# Interface mutations in a minibinder against a TetR-like C-terminal domain-containing protein

The starting design was a 78-residue minibinder that rested its first and third helices against a TetR-like C-terminal domain-containing protein from Alphaproteobacteria. All structures were modelled, and every verdict on binding is a prediction drawn from those models rather than a measurement.

Target sequence: MRNDAFLRAATSPNFAPRTNGPLRTDLTWMMGKLRTALNETAWGQIAPQVVAAAATDDQARAVIEGFMKDRIAGMEEVFAAARDRGELRDDAPVRQLIEMAIAVPYFRRLIAGLPLDQEWLRNHVDLICRLATTPSERD

Starting binder sequence: SVSVRVVAEEVLEEAEDEGISEEDYLEVFREEYEEFLKEREEIEKEKDPEIRERKINLKLIIKMLRALNKAKEAKRAA

In silico complex, binder last:
């Protein structure tokens, strides 16, 4: 094994978490990996076919569920570390924020046919961060 | 269209990132491949060769991805 493991992880389509903080930096890195997977790997091209097959093929469904489970788990580590650092508002709806963070890029790229460029990615991360850290105004 | 070979390369790369050697992945995949061969017999009844080839390739890809998930689960349990 070589000392280039960080470079391999940064360019790999897998969803290994970055938890060093702050939350914005970690999310930017994670969403960048998701963008790469959807735009630059075979997964982004084959995913619609596997999803379609999942409607009638339990093996295809299990594949999708496993991939999503991995992505959710990585994001849970990112948010848990942010909470440990005191970065989250007390009532941050972490699971919903994770689902939003993952689901919108998939919807945008695979259903809406819209690009996942760097400016969109930055705005996406900004919105998630504001929802995770901005106190409620109901008081 | 996405080739089976490109998917296989990406699967092996992801397995390596998770600490799963090519040899260990292929051992898990061997069982999936045997199942693929049995399922391919029904797909071969498809008369349109373009549709037949797409169905065969997709099924094989699903088996490769399933083997990856199984290998990752086995690694995490160890």
């Amino acid at each position: 094994m070589r000392n280039d493991a960080f470079l391999r992880a940064a360019t790999s389509p897998n969803f290994a978490p970055r938890t060093n903080g702050p939350l914005r930096t970690d999310l930017t890195w994670m969403m960048g990996k998701l963008r790469t997977a959807l735009n630059e790997t075979a997964w982004g091209q084959i995913a619609p076919q596997v999803v379609a097959a999942a409607a009638t093929d339990d093996q295809a469904r299990a594949v999708i569920e496993g991939f999503m489970k991995d992505r959710i788990a990585g994001m849970e580590e990112v948010f848990a570390a942010a909470r440990d650092r005191g970065e989250l508002r007390d009532d941050a709806p972490v699971r919903q924020l994770i689902e939003m963070a993952i689901a919108v890029p998939y919807f945008r790229r695979l259903i809406a046919g819209l690009p996942l460029d760097q400016e969109w990615l930055r705005n996406h991360v900004d919105l998630i961060c504001r929802l995770a850290t901005t106190p409620s105004e109901r008081d | 269209s996405v080739s089976v070979r490109v998917v296989a390369e990406e699967v092996l790369e992801e397995a390596e990132d998770e600490g799963i050697s090519e040899e260990d992945y292929l051992e898990v995949f061997r069982e999936e491949y045997e199942e693929f061969l049995k399922e391919r017999e029904e797909i071969e009844k498809e008369k349109d060769p373009e549709i037949r080839e797409r169905k065969i390739n997709l099924k094989l890809i699903i088996k490769m991805l399933r083997a990856l998930n199984k290998a990752k689960e086995a690694k995490r349990a160890a």

On binder helix 3, Leu58, Ile61, Ile62 and Leu65 covered a largely nonpolar surface that included target Ile46, Ala60, Val63 and Phe67. Salt bridges flanked this patch, from binder Lys59 to target Asp57 and from binder Lys72 and Arg76 to target Asp70. Helix 1 reached target Ala42 and the loop bearing target Ser12 and Asn14.

Each variant was made from the best design so far, called the template. All mutations were in the binder.

## Glu14→Phe, Glu35→Met and Ile62→Met

Glu14 lay against target Asn14, near the like charge of target Asp70. Glu35 grazed target Gln59, and Ile62 rested on target Gln59 and Ala60. Mutating all three was predicted to be harmful. The variant had no reliable placement on the target, so the cause could not be traced.

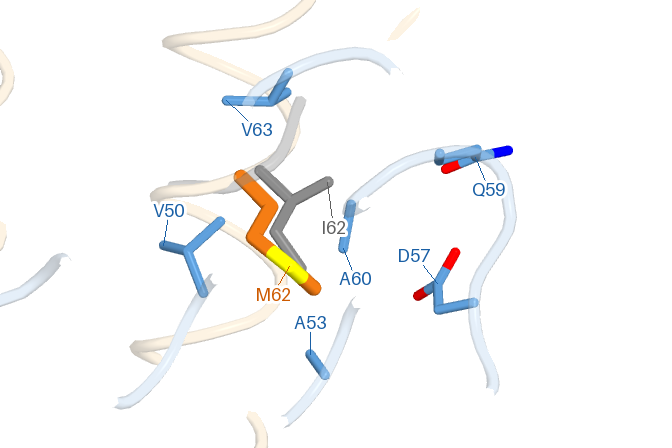
Ile62→Met near target Gln59, Ala60 and Val63, with the old side chain in gray, the new one in orange and target residues in blue. Dashes in these pictures mark polar contacts in a single prediction; the text goes by what most predictions agree on, which may be fewer bonds.

## Arg76→Gln

Arg76, late in helix 3, formed a salt bridge with target Asp70. Glutamine was predicted to be harmless but no improvement, and the template was kept. Gln76 found no lasting partner. The bridge was probably dispensable because binder Lys72 paired with the same aspartate.

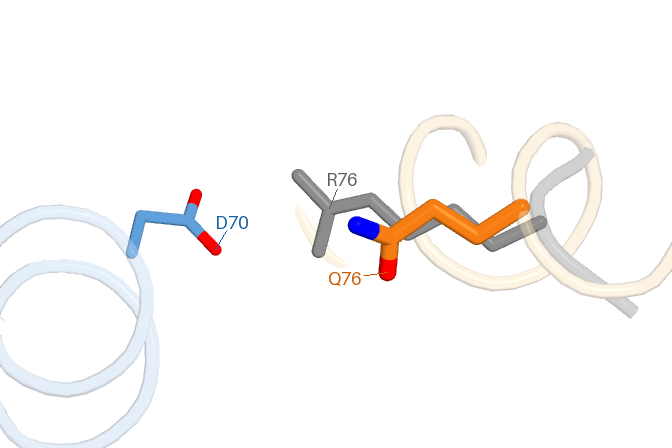
Arg76→Gln beside target Asp70.

## Leu65→Tyr

Leu65, midway along helix 3, touched target Val63 and Phe67. Tyrosine was predicted to be very helpful, and this variant became the template. Tyr65 kept both contacts and added target Trp43 and Ile46. Its longer, aromatic side chain apparently spanned a hydrophobic site that leucine had only partly filled.

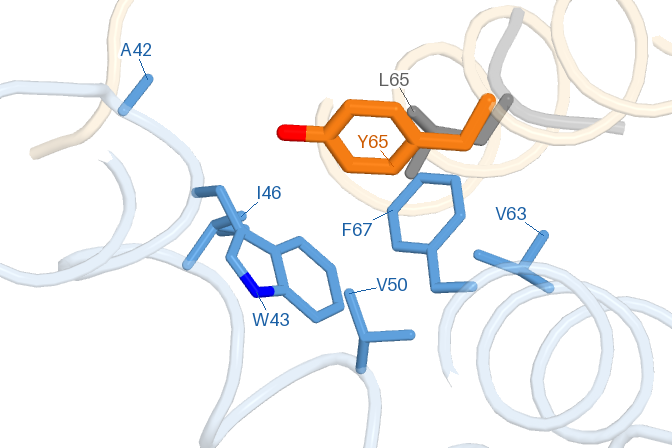
Leu65→Tyr among target Trp43, Ile46, Val63 and Phe67.

## Glu10→Tyr, Glu14→Phe and Lys63→Tyr

In helix 1, Glu10 lay against target Thr41 and Ala42 and hydrogen-bonded to the latter's backbone, while Glu14 touched target Phe15. Lys63 hydrogen-bonded to target Gln59. Together the mutations were predicted to be very harmful, and no dependable complex emerged. Lost hydrogen bonds may have contributed, but no single mutation could be blamed.

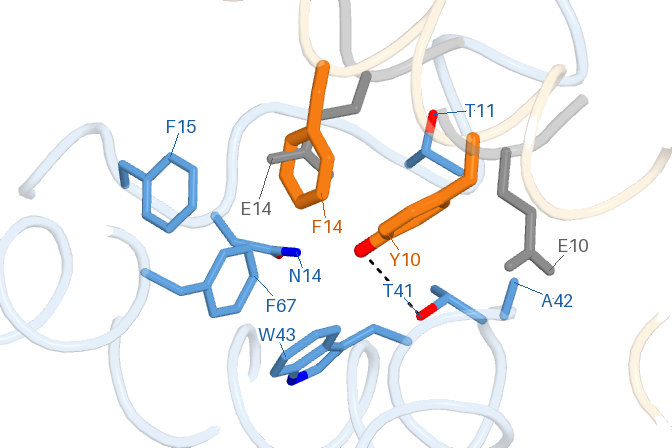
Glu10→Tyr and Glu14→Phe near target Asn14, Phe15, Thr41 and Ala42.

## Glu10→Arg

This variant changed only Glu10, the partner of the target Ala42 backbone. The prediction was that arginine would be very harmful. The binder could no longer be placed with confidence. A carboxylate can accept a hydrogen bond from a backbone NH, a role that arginine, a donor, probably could not fill.

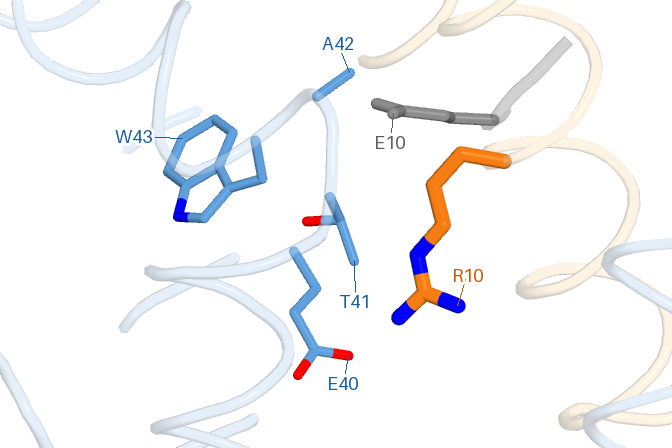
Glu10→Arg beside target Thr41, Ala42 and Trp43.

## Tyr65→Pro

Tyr65 contacted target Trp43, Ile46, Val63 and Phe67. Proline in its place was predicted to be severely harmful, leaving the binding mode uncertain. Besides removing the aromatic ring, proline lacks a backbone NH and probably disturbed helix 3.

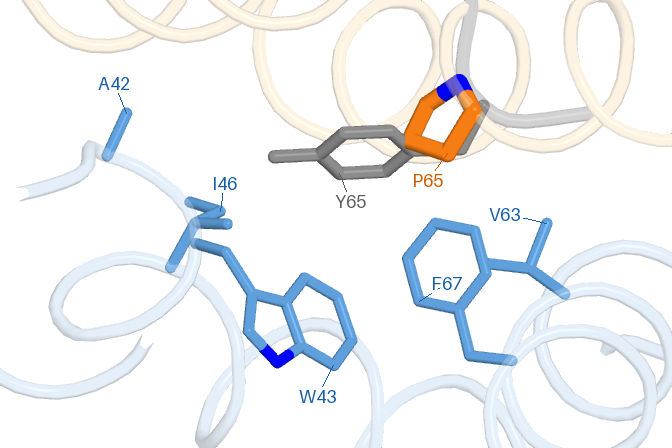
Tyr65→Pro, laid onto the earlier design's pose, near target Trp43, Ile46, Val63 and Phe67.

## Leu58→Gln

Leu58, on helix 3, sat against target Ile46 and Gln49. Its mutation to glutamine was predicted to be very harmful. Gln58 only brushed target Gln49 and Ala53, and a new hydrogen bond from binder Glu39 to target Gln59 did not compensate. A polar amide was presumably poor cover for target Ile46.

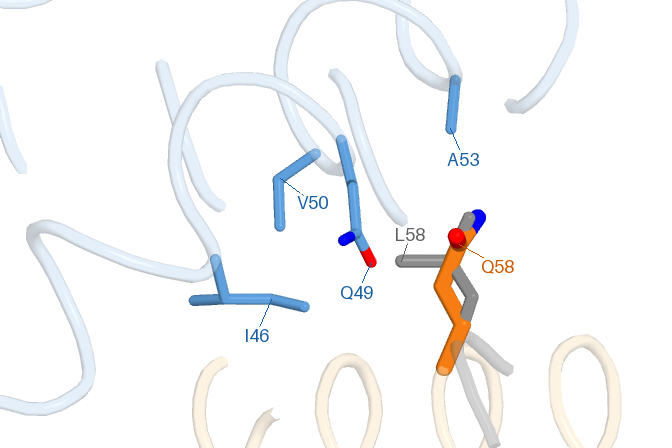
Leu58→Gln near target Ile46, Gln49, Val50 and Ala53.

## Glu14→Tyr

In the template, Glu14 leaned on Phe15 in the target's loop. Tyrosine was predicted to be helpful and was carried forward. Tyr14 lay against target Pro13, and binder Asp17 gained a hydrogen bond to target Asn14. Aromatic rings pack well against proline, which may explain the gain, as may the removal of a negative charge near target Asp70.

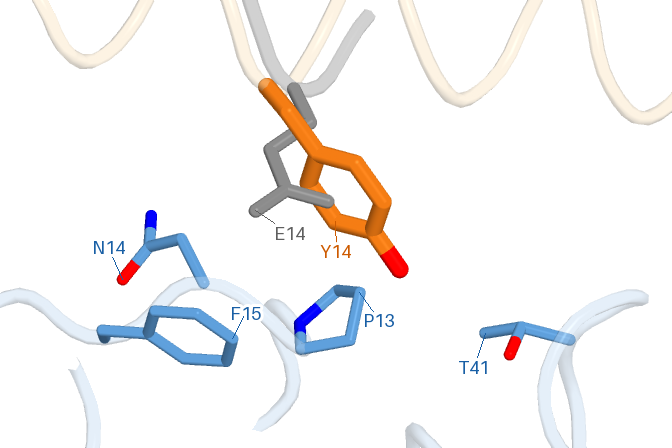
Glu14→Tyr beside target Pro13, Asn14 and Phe15.

## Glu10→Lys

Glu10 still touched target Thr41 and Ala42 and retained its backbone hydrogen bond. Lysine was predicted to be very harmful, with no well-defined bound position. Like arginine, it reversed the charge and offered no side-chain acceptor, either of which could account for the result.

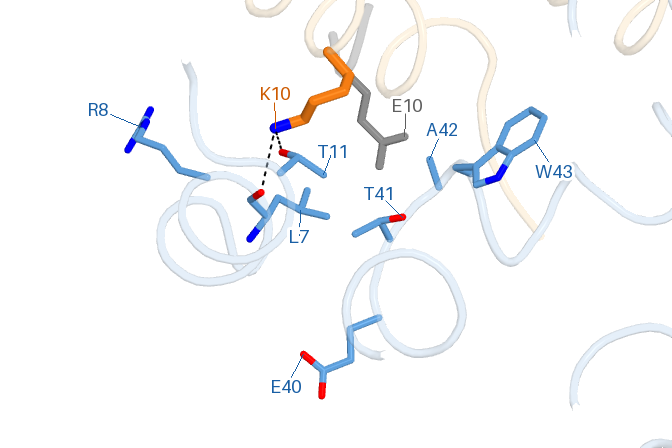
Glu10→Lys near target Arg8, Thr41, Ala42 and Trp43.

## Glu10→Met

The same glutamate, facing target Thr41 and Ala42, was exchanged for uncharged methionine. This too was predicted to be very harmful, and the binder's position was unresolved. Positive charge was therefore unlikely to be the whole problem, and the site seemed to need the carboxylate itself.

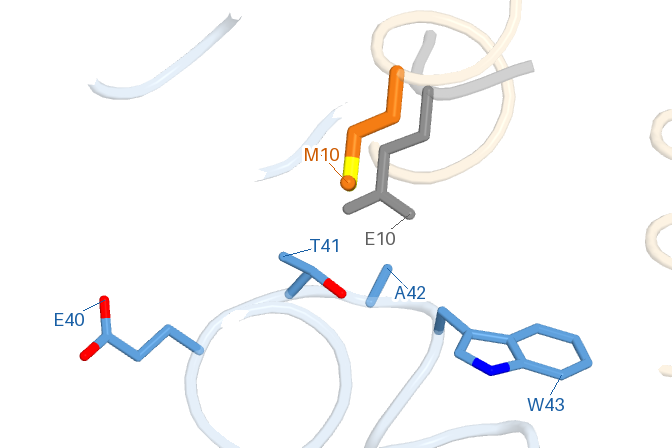
Glu10→Met beside target Thr41, Ala42 and Trp43.

## Ser1→Asn, Tyr65→Ala and Arg66→His

Ser1 skimmed target Gln45, Tyr65 filled the hydrophobic site, and Arg66 rested on target Gln59. The combination was predicted to be harmful. Ala65 kept target Trp43 and Val63 but lost target Ile46 and Phe67. Asn1 remained marginal, His66 added target Val63, and helix 1 gained contacts with target Ala42 and Trp43. The missing ring plausibly outweighed these additions, although its effect was not isolated.

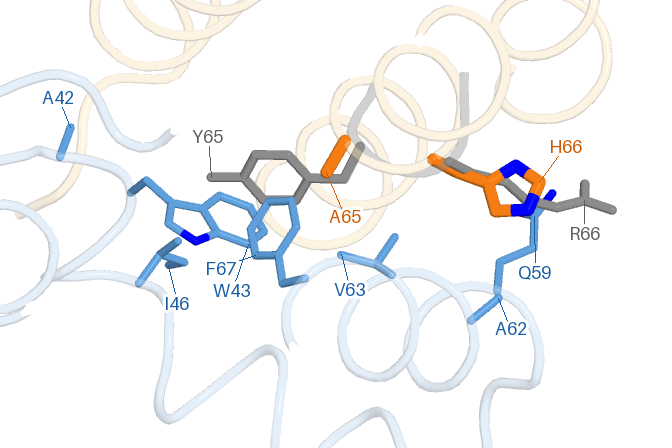
Tyr65→Ala and Arg66→His near target Trp43, Gln59, Val63 and Phe67.

## Asp17→Gly, Tyr65→Leu and Arg76→Gln

Asp17 hydrogen-bonded to target Asn14, Tyr65 reached from target Trp43 to Phe67, and Arg76 paired with target Asp70. A very harmful effect was predicted for the set. Both polar interactions disappeared, and Leu65 touched only target Val63 and Phe67. The earlier single mutations implicated Tyr65→Leu more than Arg76→Gln, and glycine may also have loosened helix 1.

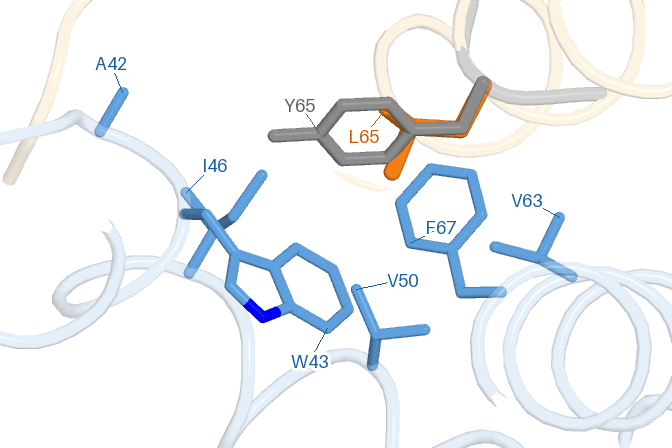
Tyr65→Leu among target Trp43, Ile46, Val63 and Phe67.

## Asp17→Tyr, Ile62→Thr and Tyr65→Gln

Asp17 engaged target Asn14, Ile62 covered target Gln59 and Ala60, and Tyr65 occupied the neighbouring hydrophobic site. These mutations were jointly predicted to be very harmful, and gave no trustworthy complex. Making two packing residues more polar probably weakened the nonpolar face of helix 3, but Tyr17 could also have contributed.

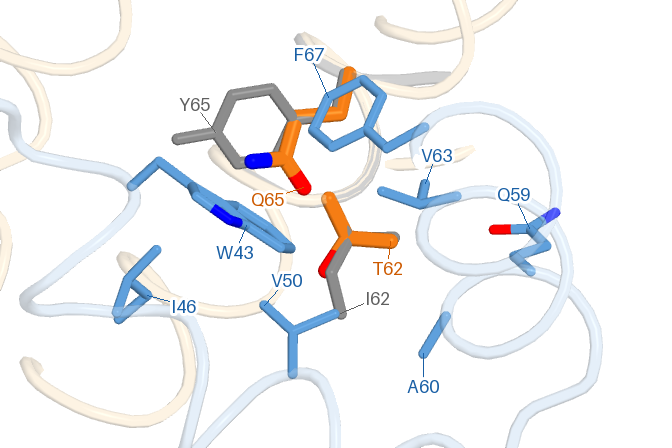
Tyr65→Gln and Ile62→Thr, laid onto the earlier design's pose, near target Trp43, Gln59, Ala60 and Phe67.

## Leu68→Met

Leu68, on helix 3, made only glancing contact with target Phe67. Methionine was predicted to be harmful. Met68 had no consistent contact with the target, but so small a loss did not clearly explain the outcome.

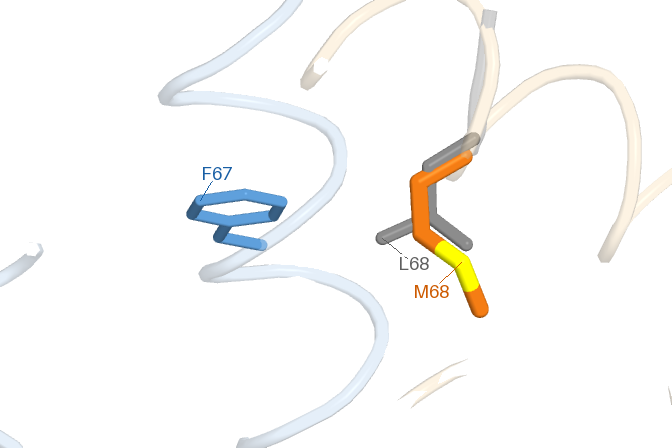
Leu68→Met near target Phe67.

## Glu35→Ser, Leu58→Trp and Tyr65→Trp

Glu35, on helix 2, scarcely reached target Gln59, while Leu58 and Tyr65 both bore on target Ile46 and its surroundings. The three mutations were predicted to be very harmful. Ser35 had no stable partner, Trp65 retained the tyrosine's contacts, and Trp58 added target Val50 and Ala53. Binder Glu39 and Asn69 gained contacts, but the salt bridge from binder Lys59 to target Asp57 was lost. The bulky indoles may have shifted helix 3, so that it touched more residues yet fitted less well.

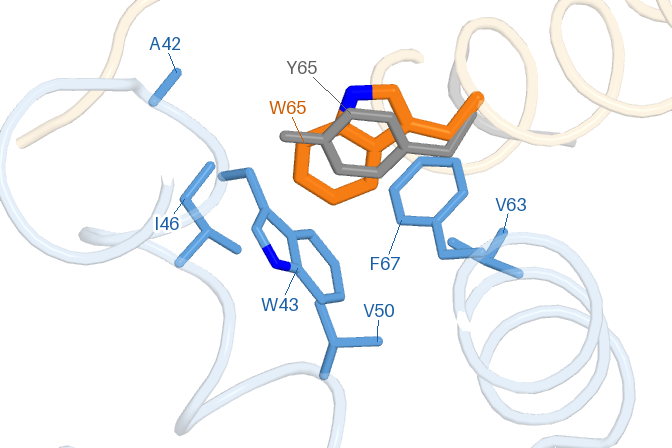
Tyr65→Trp among target Trp43, Ile46, Val63 and Phe67.

## Arg40→Lys, Lys59→Arg and Asn69→Phe

Arg40, on helix 2, had no regular target partner. On helix 3, Lys59 paired with target Asp57 and Asn69 touched target Phe67. The set was predicted to be helpful, and all three mutations entered the template.

Arg59 kept the salt bridge and added a hydrogen bond to target Gln59, Phe69 covered target Gly66 and Phe67, and Lys40 stayed out of the interface. Binder Glu13 met target Pro13, while binder Tyr14 and Glu18 hydrogen-bonded to target Asp70 and Asn14, respectively. Binder Asp17 lost its bond to target Asn14, and Tyr65 its contact with target Ile46. Either arginine's extra donors or a ring lying over the exposed glycine could have helped, and the variant did not separate them.

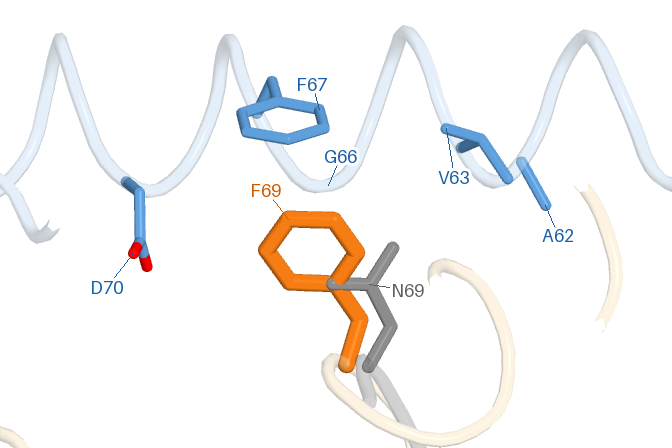
Asn69→Phe beside target Val63, Gly66 and Phe67.

## Glu16→Gln

Glu16, on helix 1, lay just within reach of target Arg8. Removing its charge was predicted to be harmless, with no gain, so the template stood. Gln16 made the same faint contact, suggesting that the charge had contributed little.

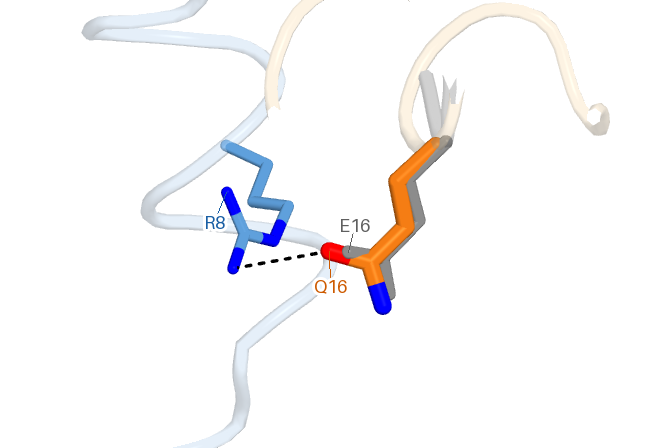
Glu16→Gln near target Arg8.

## Glu16→Leu

Leucine next replaced the same glutamate at the fringe of target Arg8. The predicted effect was neutral, and the mutation was not retained. Leu16 made no persistent target contact, as might be expected of a peripheral position.

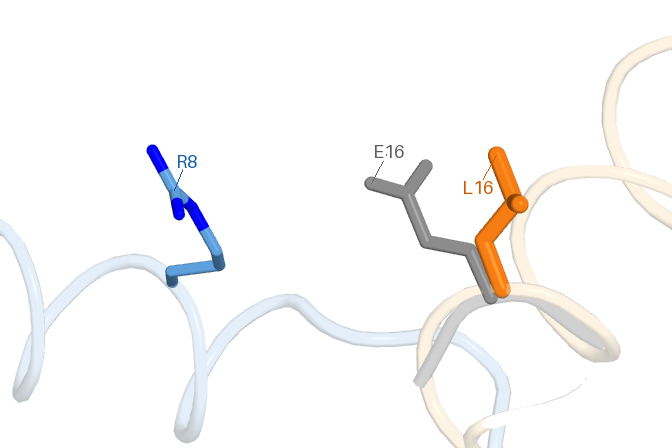
Glu16→Leu near target Arg8.

## Phe69→His

Phe69 lay over target Gly66 and Phe67. Histidine was predicted to be harmless but no better, leaving the template unchanged. His69 kept both contacts, and also touched target Val63 and hydrogen-bonded to its backbone. Other contacts were traded: for example, binder Asp17 regained its bond to target Asn14 but lost a salt bridge to target Arg8. Either flat ring appeared able to cover this surface.

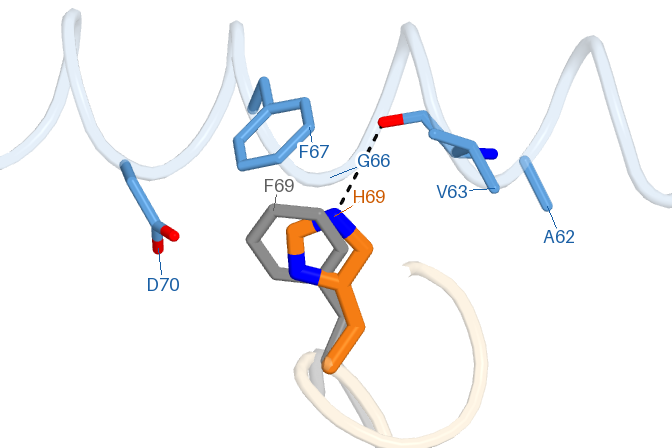
Phe69→His beside target Val63, Gly66 and Phe67.

## The resulting design and what the predictions favored

The best design carried Glu14→Tyr, Arg40→Lys, Lys59→Arg, Leu65→Tyr and Asn69→Phe. Its interface was modelled with confidence, and it was predicted to bind far better than the starting design.

Final binder sequence: SVSVRVVAEEVLEYAEDEGISEEDYLEVFREEYEEFLKEKEEIEKEKDPEIRERKINLRLIIKMYRALFKAKEAKRAA

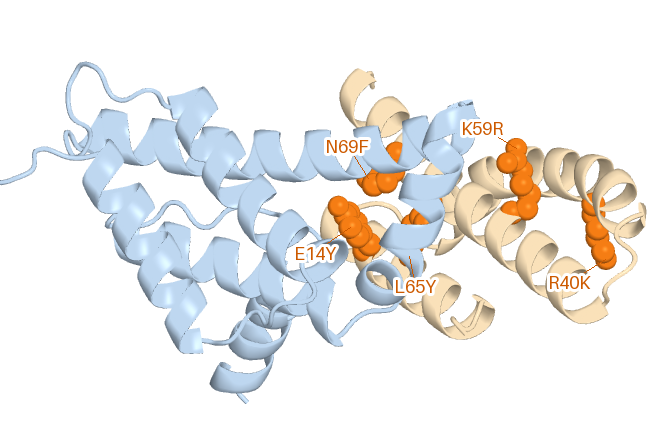
The whole final complex, with the target in pale blue, the binder in pale orange and side chains that differ from the start as orange spheres.

The predictions favored a closely fitted hydrophobic face on binder helix 3. Its centre was tyrosine at position 65, against target Trp43, Val63 and Phe67, supported by leucine at 58 over target Ile46. Binder Ile61 and Ile62 completed this face, although neither was tested alone. Phenylalanine and histidine served about equally at 69, and arginine at 59 paired with target Asp57, though Phe69 and Arg59 were introduced only as part of a set. On binder helix 1, the predictions favored glutamate at 10 to bond with the target Ala42 backbone, and tyrosine at 14 against target Pro13. Binder positions 16 and 76 tolerated the single mutations tried.

The changes to avoid, by these predictions, were a basic or nonpolar residue at binder position 10, glutamine at 58, proline or a return to leucine at 65, and methionine at 68. Combinations that put alanine or glutamine at 65, or tryptophan at both 58 and 65, were also disfavored. In the models, this target appeared to prefer side chains of matching size and polarity over added bulk.